Antibody Fv mutants against a bacterial DUF192 domain-containing protein

Target sequence: MVLEPEGAPPVEVRVEVADTPAARQRGLMFRRHMPRDAGMLFIFPRAEPRSFWMRNTFLALDILFIGADRRVVGVVEHASPLTDDSRAVEADSQYVLEVHAGFARTHSLSTGTPVRFTGLPEE

Starting Fv: VH: EVQLVESGGGLVQPGGSLRLSCAASGFTFRYYDMTWVRQAPGKGLEWIGYIYLGSSRTYYASWAKSRSTISRDTSKNTVYLQMGSLRAEDMAVYYCARQGGTNSPYADAWGQGTTVTVSS VL: AIRMTQSPSSFSASTGDRVTITCQASESISGALSWYQQKPGKAPKLLIYYADILESGVPSRFSGSGSGTDFTLTISSLQPEDFATYYCAQVTDDETIQLVFGGGTKVEIK

Modelled complex:
């Protein structure tokens, strides 16, 4: 997938897709390593408020919430590893991207950033 | 400490209604989904319905949909169950539970329940 | 809707016994299964989620296994506090998050 921040170079992220209830529940649990340009894309059947746990997640993550219009609607930076606390944003999201902590700041990713899915069927 | 406290149980006549409350404390209430589950005497657990964290969006078991309403008041950290047209089979202990985030939808904290008795 | 079938429905065991409880889903659910313990007169308590992950504070004598349709809860050495009813449950719908419970398995003192 590609994120296109205004005033910064486009960013390519290689994603694993979690598009079933079971895959979304598993997420990145127990992963100790992930390439710096990789992430997990969570796909939901509709846009709704979402919250995400860091249970059994060893990686520190940035969590990008993406609306049905394929624009970032919120960012949670530096979600702490191995915490039970849920993280959420007010806006509805249909897609959620998990990447390494610091990724969003490094690439100037913020609310409003357009997103393109490459190699996936259009919905 | 996470706590869920149900109230509003008691004796109800057939055809009547129940209005249950579940007061939450010890966590950020608006970040969690909430669910209602009941258990008739000597029976298993039966899911009733579910309410999303930041909205009034609700989902119900097919048997409950026509006569149940789940709502929440974030300012009071409270979730509610209203159910009408009560029958003898609605006699049960009613539990509220919180469900984790969207990627972890398990009932990880439960109240002690409130008992609803339906007279004949 | 997906049905969850637990077996046995009840059984008697002694302290120290190895106990195995099974749960079958009517359709594949991958690893999206949880186990709950309920002691008499008490609320249920989450033991295990995503088939084999122990909830915080759950003793290591509890373990879960399985994937797809067939799942197992094992207690390696039964303790007095483990006499309870055990329920499996799963999320059934891509569009909604619903809990579907098995019928329960009661573990009684022999």
């Amino acid at each position: 997938m590609v994120l296109e921040p205004e005033g910064a170079p486009p960013v390519e992220v290689r994603v694993e897709v979690a598009d079933t209830p079971a895959a979304r529940q598993r997420g990145l649990m127990f992963r100790r390593h992930m390439p710096r340009d990789a992430g997990m894309l969570f796909i939901f059947p509709r846009a709704e408020p979402r919250s995400f746990w860091m249970r059994n997640t060893f990686l520190a993550l940035d969590i990008l919430f993406i609306g049905a219009d394929r624009r970032v609607v919120g960012v949670v930076e530096h979600a702490s590893p191995l915490t039970d606390d849920s993280r959420a944003v007010e806006a509805d999201s249909q897609y959620v991207l998990e990447v390494h902590a610091g990724f969003a700041r490094t690439h100037s990713l913020s609310t409003g950033t357009p997103v393109r899915f490459t190699g996936l069927p259009e919905e | 400490e996470v706590q869920l406290v149900e109230s509003g149980g008691g004796l109800v006549q057939p055809g009547g209604s129940l209005r249950l409350s579940c007061a939450a404390s010890g966590f950020t209430f608006r970040y969690y989904d909430m669910t209602w589950v009941r258990q008739a005497p000597g029976k298993g657990l039966e899911w009733i319905g579910y309410i999303y964290l930041g909205s009034s969006r609700t989902y119900y078991a097919s048997w409950a949909k026509s006569r149940s309403t789940i709502s929440r008041d974030t300012s009071k950290n409270t979730v509610y169950l209203q159910m009408g047209s009560l029958r003898a089979e609605d006699m049960a202990v009613y539990y509220c539970a919180r469900q984790g985030g969207t990627n972890s939808p398990y009932a990880d904290a439960w109240g002690q329940g409130t008992t609803v008795t339906v007279s004949s | 809707a997906i049905r969850m079938t637990q077996s046995p429905s009840s059984f008697s065991a002694s302290t120290g016994d190895r106990v195995t409880i099974t749960c079958q889903a009517s359709e594949s659910i991958s690893g999206a299964l949880s186990w709950y313990q309920q002691k008499p007169g008490k609320a249920p308590k989450l033991l295990i989620y995503y088939a084999d992950i122990l909830e915080s504070g759950v003793p290591s004598r509890f373990s879960g296994s399985g994937s797809g349709t067939d799942f197992t809860l094992t207690i390696s050495s039964l303790q007095p506090e483990d006499f309870a009813t055990y329920y499996c449950a799963q999320v059934t719908d891509d569009e909604t998050i619903q809990l579907v419970f098995g019928g329960g398995t009661k573990v009684e003192i022999k």

The site on the target spans a helical stretch from P21 to R26, strand residues F42 and F44, and loops that include M29, F30, P45 to W53, R55, N56, D84 to A88 and D92. Binder residues carry the prefix VH or VL, and all others belong to the target. Numbering is sequential along each chain, not an antibody scheme. The structures and binding changes here are computed, and none is confirmed by measurement.

The VH Y52->R mutant will presumably bind much more strongly than the starting design. In CDR-H2, the tyrosine hydrogen bonds to E48 and lies against it. The arginine forms a salt bridge with E48 and rests on P49, while VH L53 gains contact with R50. Pairing the acid with a positive charge seems to outweigh both the like charge of nearby R50 and the loss of the hydrogen bond from VH Y32 to the D84 backbone. This becomes the best design so far.

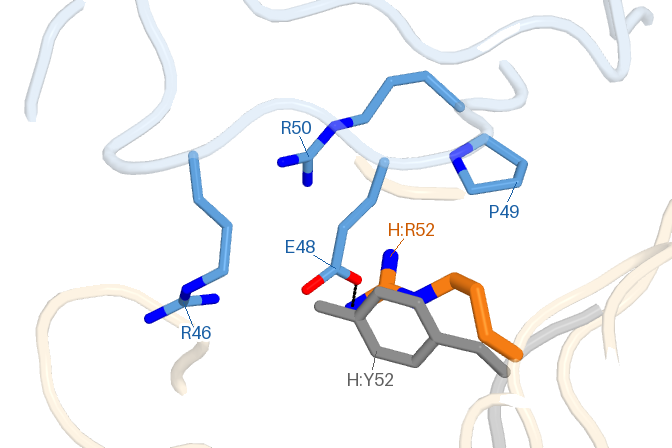
VH Y52->R beside R46, E48, P49 and R50, with the old side chain gray, the new one orange and target residues blue. Throughout, dashed lines are the polar contacts of just the one model drawn; only those that persist from model to model count as bonds in the text.

With VH T102->K, the binder is predicted to bind far more weakly than the best design so far. This CDR-H3 threonine touches F44 and R50 and holds the S51 backbone through both its own backbone and its hydroxyl. The longer lysine gives that up, lying instead against R24, Q25, F42 and F52 and bonding to the W53 backbone. VL D94 also loses its salt bridge with R24. The new contacts apparently do not make up for the old ones here, and the mutation is dropped.

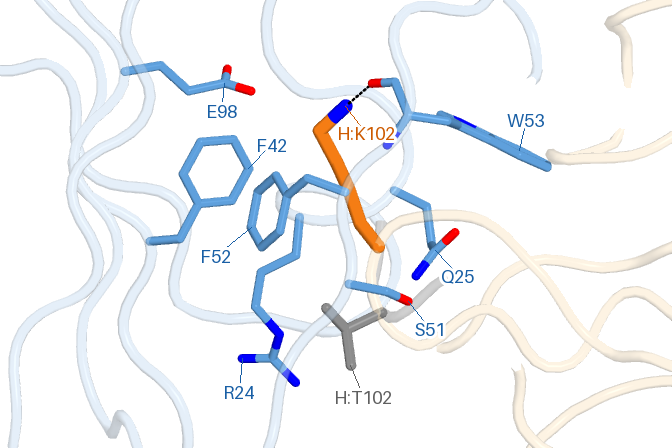
VH T102->K with R24, Q25, F42, S51, F52 and W53.

For VH Y106->N together with VL E95->D, predicted binding suffers. The CDR-H3 tyrosine hydrogen bonds to Q25, which the shorter asparagine hardly reaches. In CDR-L3, the aspartate forms a salt bridge with R46, where the glutamate only grazes it. The lost reach to Q25 is a plausible cause, though the pair cannot be separated. Neither is kept.

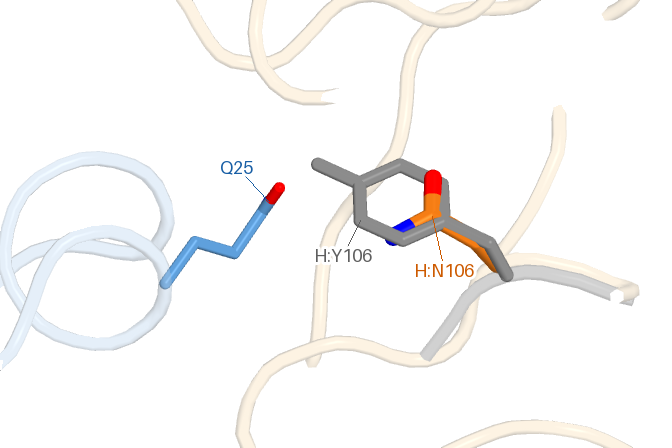
VH Y106->N next to Q25.

In this binder, VH Y31->S with VH R52->K reduces modelled binding. The CDR-H1 tyrosine rests on A88, while the small serine makes little contact. The lysine keeps the E48 salt bridge and adds a hydrogen bond to the P49 backbone. Preserving the charge is therefore not enough in this pair, though either mutation could be responsible. Both are discarded.

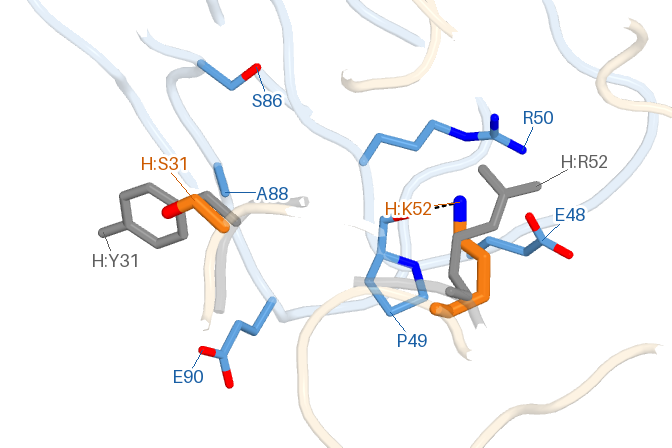
VH Y31->S and VH R52->K with E48, P49, R50, S86, A88 and E90.

VL I53->W is likely a large setback for predicted binding. The CDR-L2 isoleucine sits against the hydrophobic M29 and F30. Tryptophan keeps both and adds R26, while VL D94 loses contact with P21. These contacts do not explain so large a drop, although the bulky ring may fit poorly. The isoleucine stays.

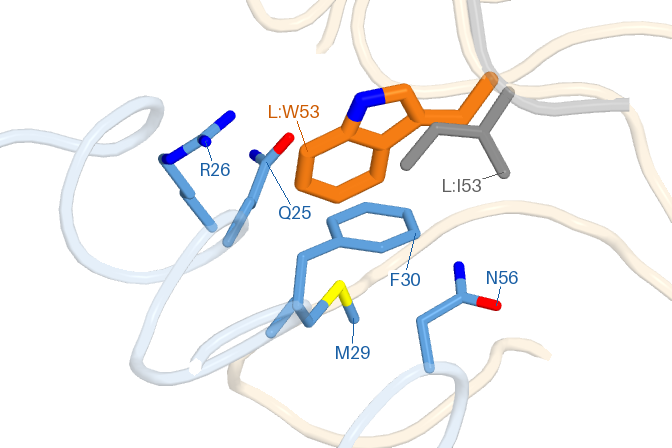
VL I53->W among Q25, R26, M29, F30 and N56.

The mutant with VH R52->F and VL A32->Y will presumably bind far more weakly, and its complex cannot be modelled with confidence. There are thus no reliable new contacts to read. Phenylalanine cannot form the arginine's salt bridge with E48, and tyrosine adds bulk in CDR-L1 where alanine just brushes A22 and Q25. Either could matter, and neither is kept.

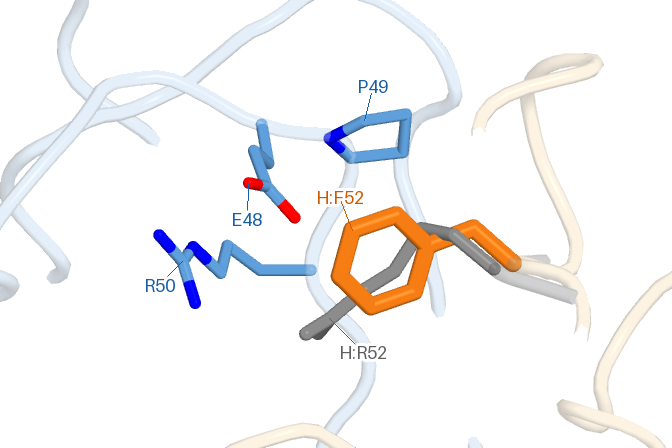
VH R52->F near E48, P49 and R50, with the mutant laid onto the earlier design's pose.

Given VH R57->Y and VH S104->G, the binder is predicted to bind more strongly. The CDR-H2 arginine touches E48, bonds to the A47 backbone and forms a salt bridge with D92. The tyrosine lies across E48 and P49 and hydrogen bonds to D92, and VH Y59 gains a hydrogen bond to R46. In CDR-H3, glycine gives up the serine's hydrogen bond and packing with W53. A neutral ring may suit a loop that also carries R46 and R50, but credit belongs to the pair. Both carry forward in the new best design so far.

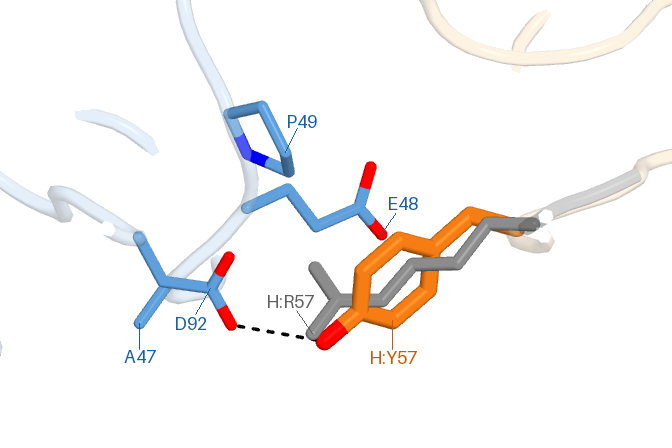
VH R57->Y with A47, E48, P49 and D92.

When VH Y106->Q is combined with VL V91->L, computed binding suffers badly. Glutamine still touches W53 but loses the tyrosine's hydrogen bond and packing with Q25. In CDR-L3, the valine's backbone also bonds to Q25, whereas the leucine has no stable contact with the target. Releasing Q25 from both chains probably explains the drop. The pair is dropped.

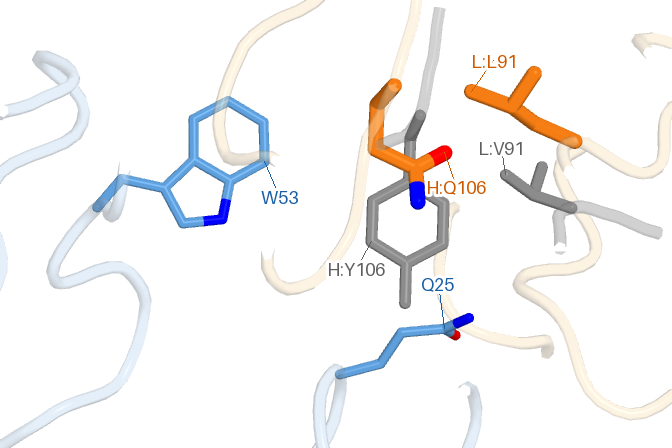
VH Y106->Q and VL V91->L with Q25 and W53.

VL Y49->D sharply reduces predicted binding. This framework tyrosine hydrogen bonds to N56. The aspartate trades that for a salt bridge with R55, and VL D94 loses its hold on P21 and R24. R55 already has acidic partners in the starting design, VH D108 and VL E55, so another may add little in return for the lost ring. The tyrosine stays.

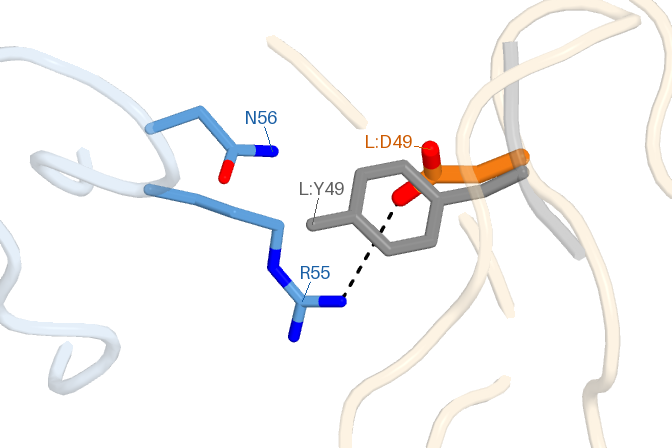
VL Y49->D beside R55 and N56.

VH T102->K with VL G31->K is likely a wash for predicted binding. The VH lysine again abandons S51, now touching R24, F42 and F52 and forming a salt bridge with E98. The VL lysine, in CDR-L1, only skims A22, as the glycine does. The E98 bridge may offset the loss, but the parent design and the second mutation both differ from the earlier VH T102->K mutant, so the cause is unclear. Neither is kept.

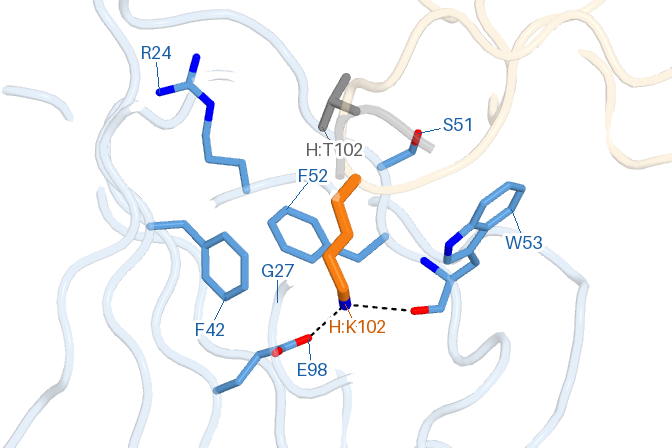
VH T102->K with R24, F42, S51, F52, W53 and E98.

The VH P105->G mutant will presumably bind about as well as the best design so far. The CDR-H3 proline leans on Q25, and glycine makes no lasting contact. VH T102 shifts from R50 toward R24, F42 and F52, and backbone bonds from VH Y31 to S51 and VH G101 to S86 disappear. The loop seems able to resettle at little net cost. The proline is retained.

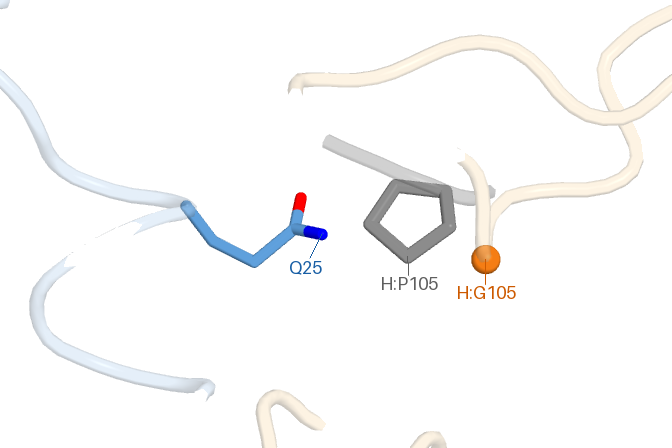
VH P105->G next to Q25.

With VH G100->V and VH T102->K, the binder is expected to bind more weakly. The CDR-H3 valine presses on W53, which the glycine scarcely meets. The lysine leaves S51 for F42, F52 and W53 and pairs with E98, while VH N103 takes over backbone bonding to S51. VH Y31 and VH G101 lose their backbone bonds. Evidently the E98 bridge does not guarantee compensation, though the valine may have its own cost. Both are discarded.

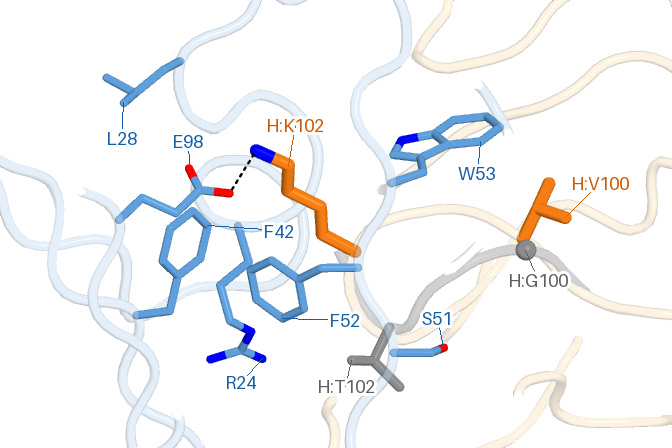
VH G100->V and VH T102->K with R24, F42, S51, F52, W53 and E98.

For VL I53->L with VL V91->L, predicted binding is essentially unaffected. VL L53 keeps F30 but loses M29. VL L91 again loses the backbone bond to Q25, while VL D93 gains a salt bridge with R46. Tolerance of VL V91->L here suggests, without proving, that VH Y106->Q drives the earlier drop. Neither mutation is adopted.

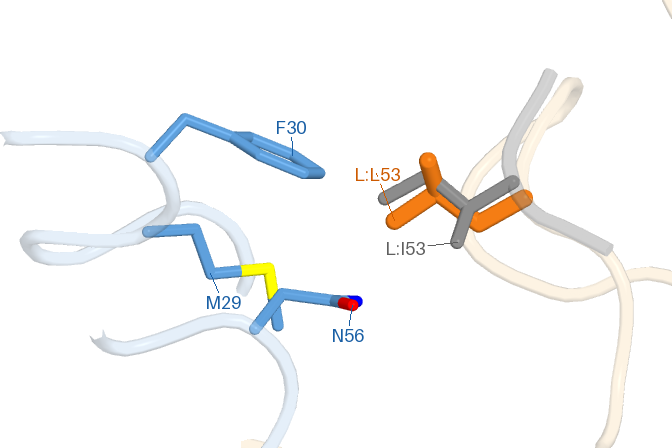
VL I53->L with M29, F30 and N56.

In this binder, VH Y31->N leaves modelled binding about the same. Asparagine keeps the tyrosine's backbone bond to S51 and its contact with S86, and it swaps packing on A88 for a hydrogen bond to the S86 backbone. A polar side chain that reaches S86 can apparently stand in for the ring. The tyrosine stays.

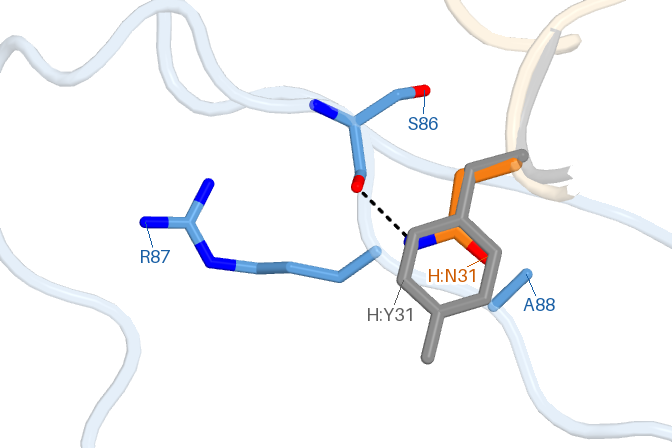
VH Y31->N beside S86, R87 and A88.

The best design overall carries VH Y52->R, VH R57->Y and VH S104->G. It is predicted to bind far more strongly than the starting design, with a confidently modelled interface.

Final Fv: VH: EVQLVESGGGLVQPGGSLRLSCAASGFTFRYYDMTWVRQAPGKGLEWIGYIRLGSSYTYYASWAKSRSTISRDTSKNTVYLQMGSLRAEDMAVYYCARQGGTNGPYADAWGQGTTVTVSS VL: AIRMTQSPSSFSASTGDRVTITCQASESISGALSWYQQKPGKAPKLLIYYADILESGVPSRFSGSGSGTDFTLTISSLQPEDFATYYCAQVTDDETIQLVFGGGTKVEIK

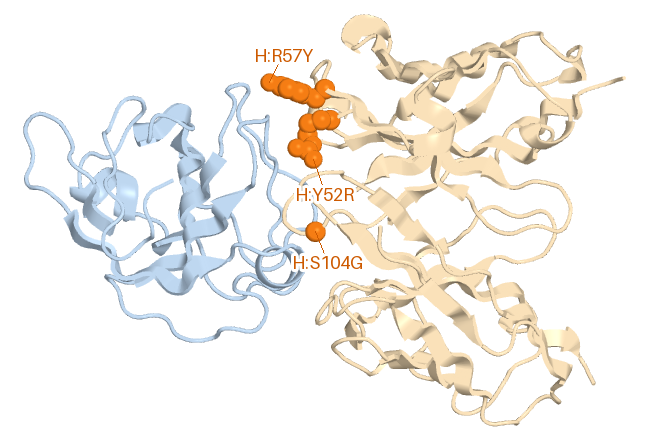
The whole final complex, with the target pale blue, the binder pale orange and side chains that differ from the start as orange spheres.

Against this target, the predictions favor a CDR-H2 built around E48 and P49. Arginine at VH 52 supplies the salt bridge and is the clearest single gain. Tyrosine at VH 57, tested only alongside glycine at VH 104, covers the same loop and reaches D92. The predictions also favor a small, hydrogen-bonding threonine at VH 102 against the S51 backbone, tyrosine at VH 106 for Q25 and W53, tyrosine at VL 49 for N56, and a medium aliphatic side chain at VL 53 against F30. VH 31 accepts asparagine, and VH 105 accepts glycine.

They disfavor tryptophan at VL 53, aspartate at VL 49 and, on evidence from paired mutations, amides at VH 106 or replacing the arginine at VH 52. Lysine at VH 102 at best breaks even. An added salt bridge or extra contact is not in itself a predicted gain when it displaces an existing hydrogen bond.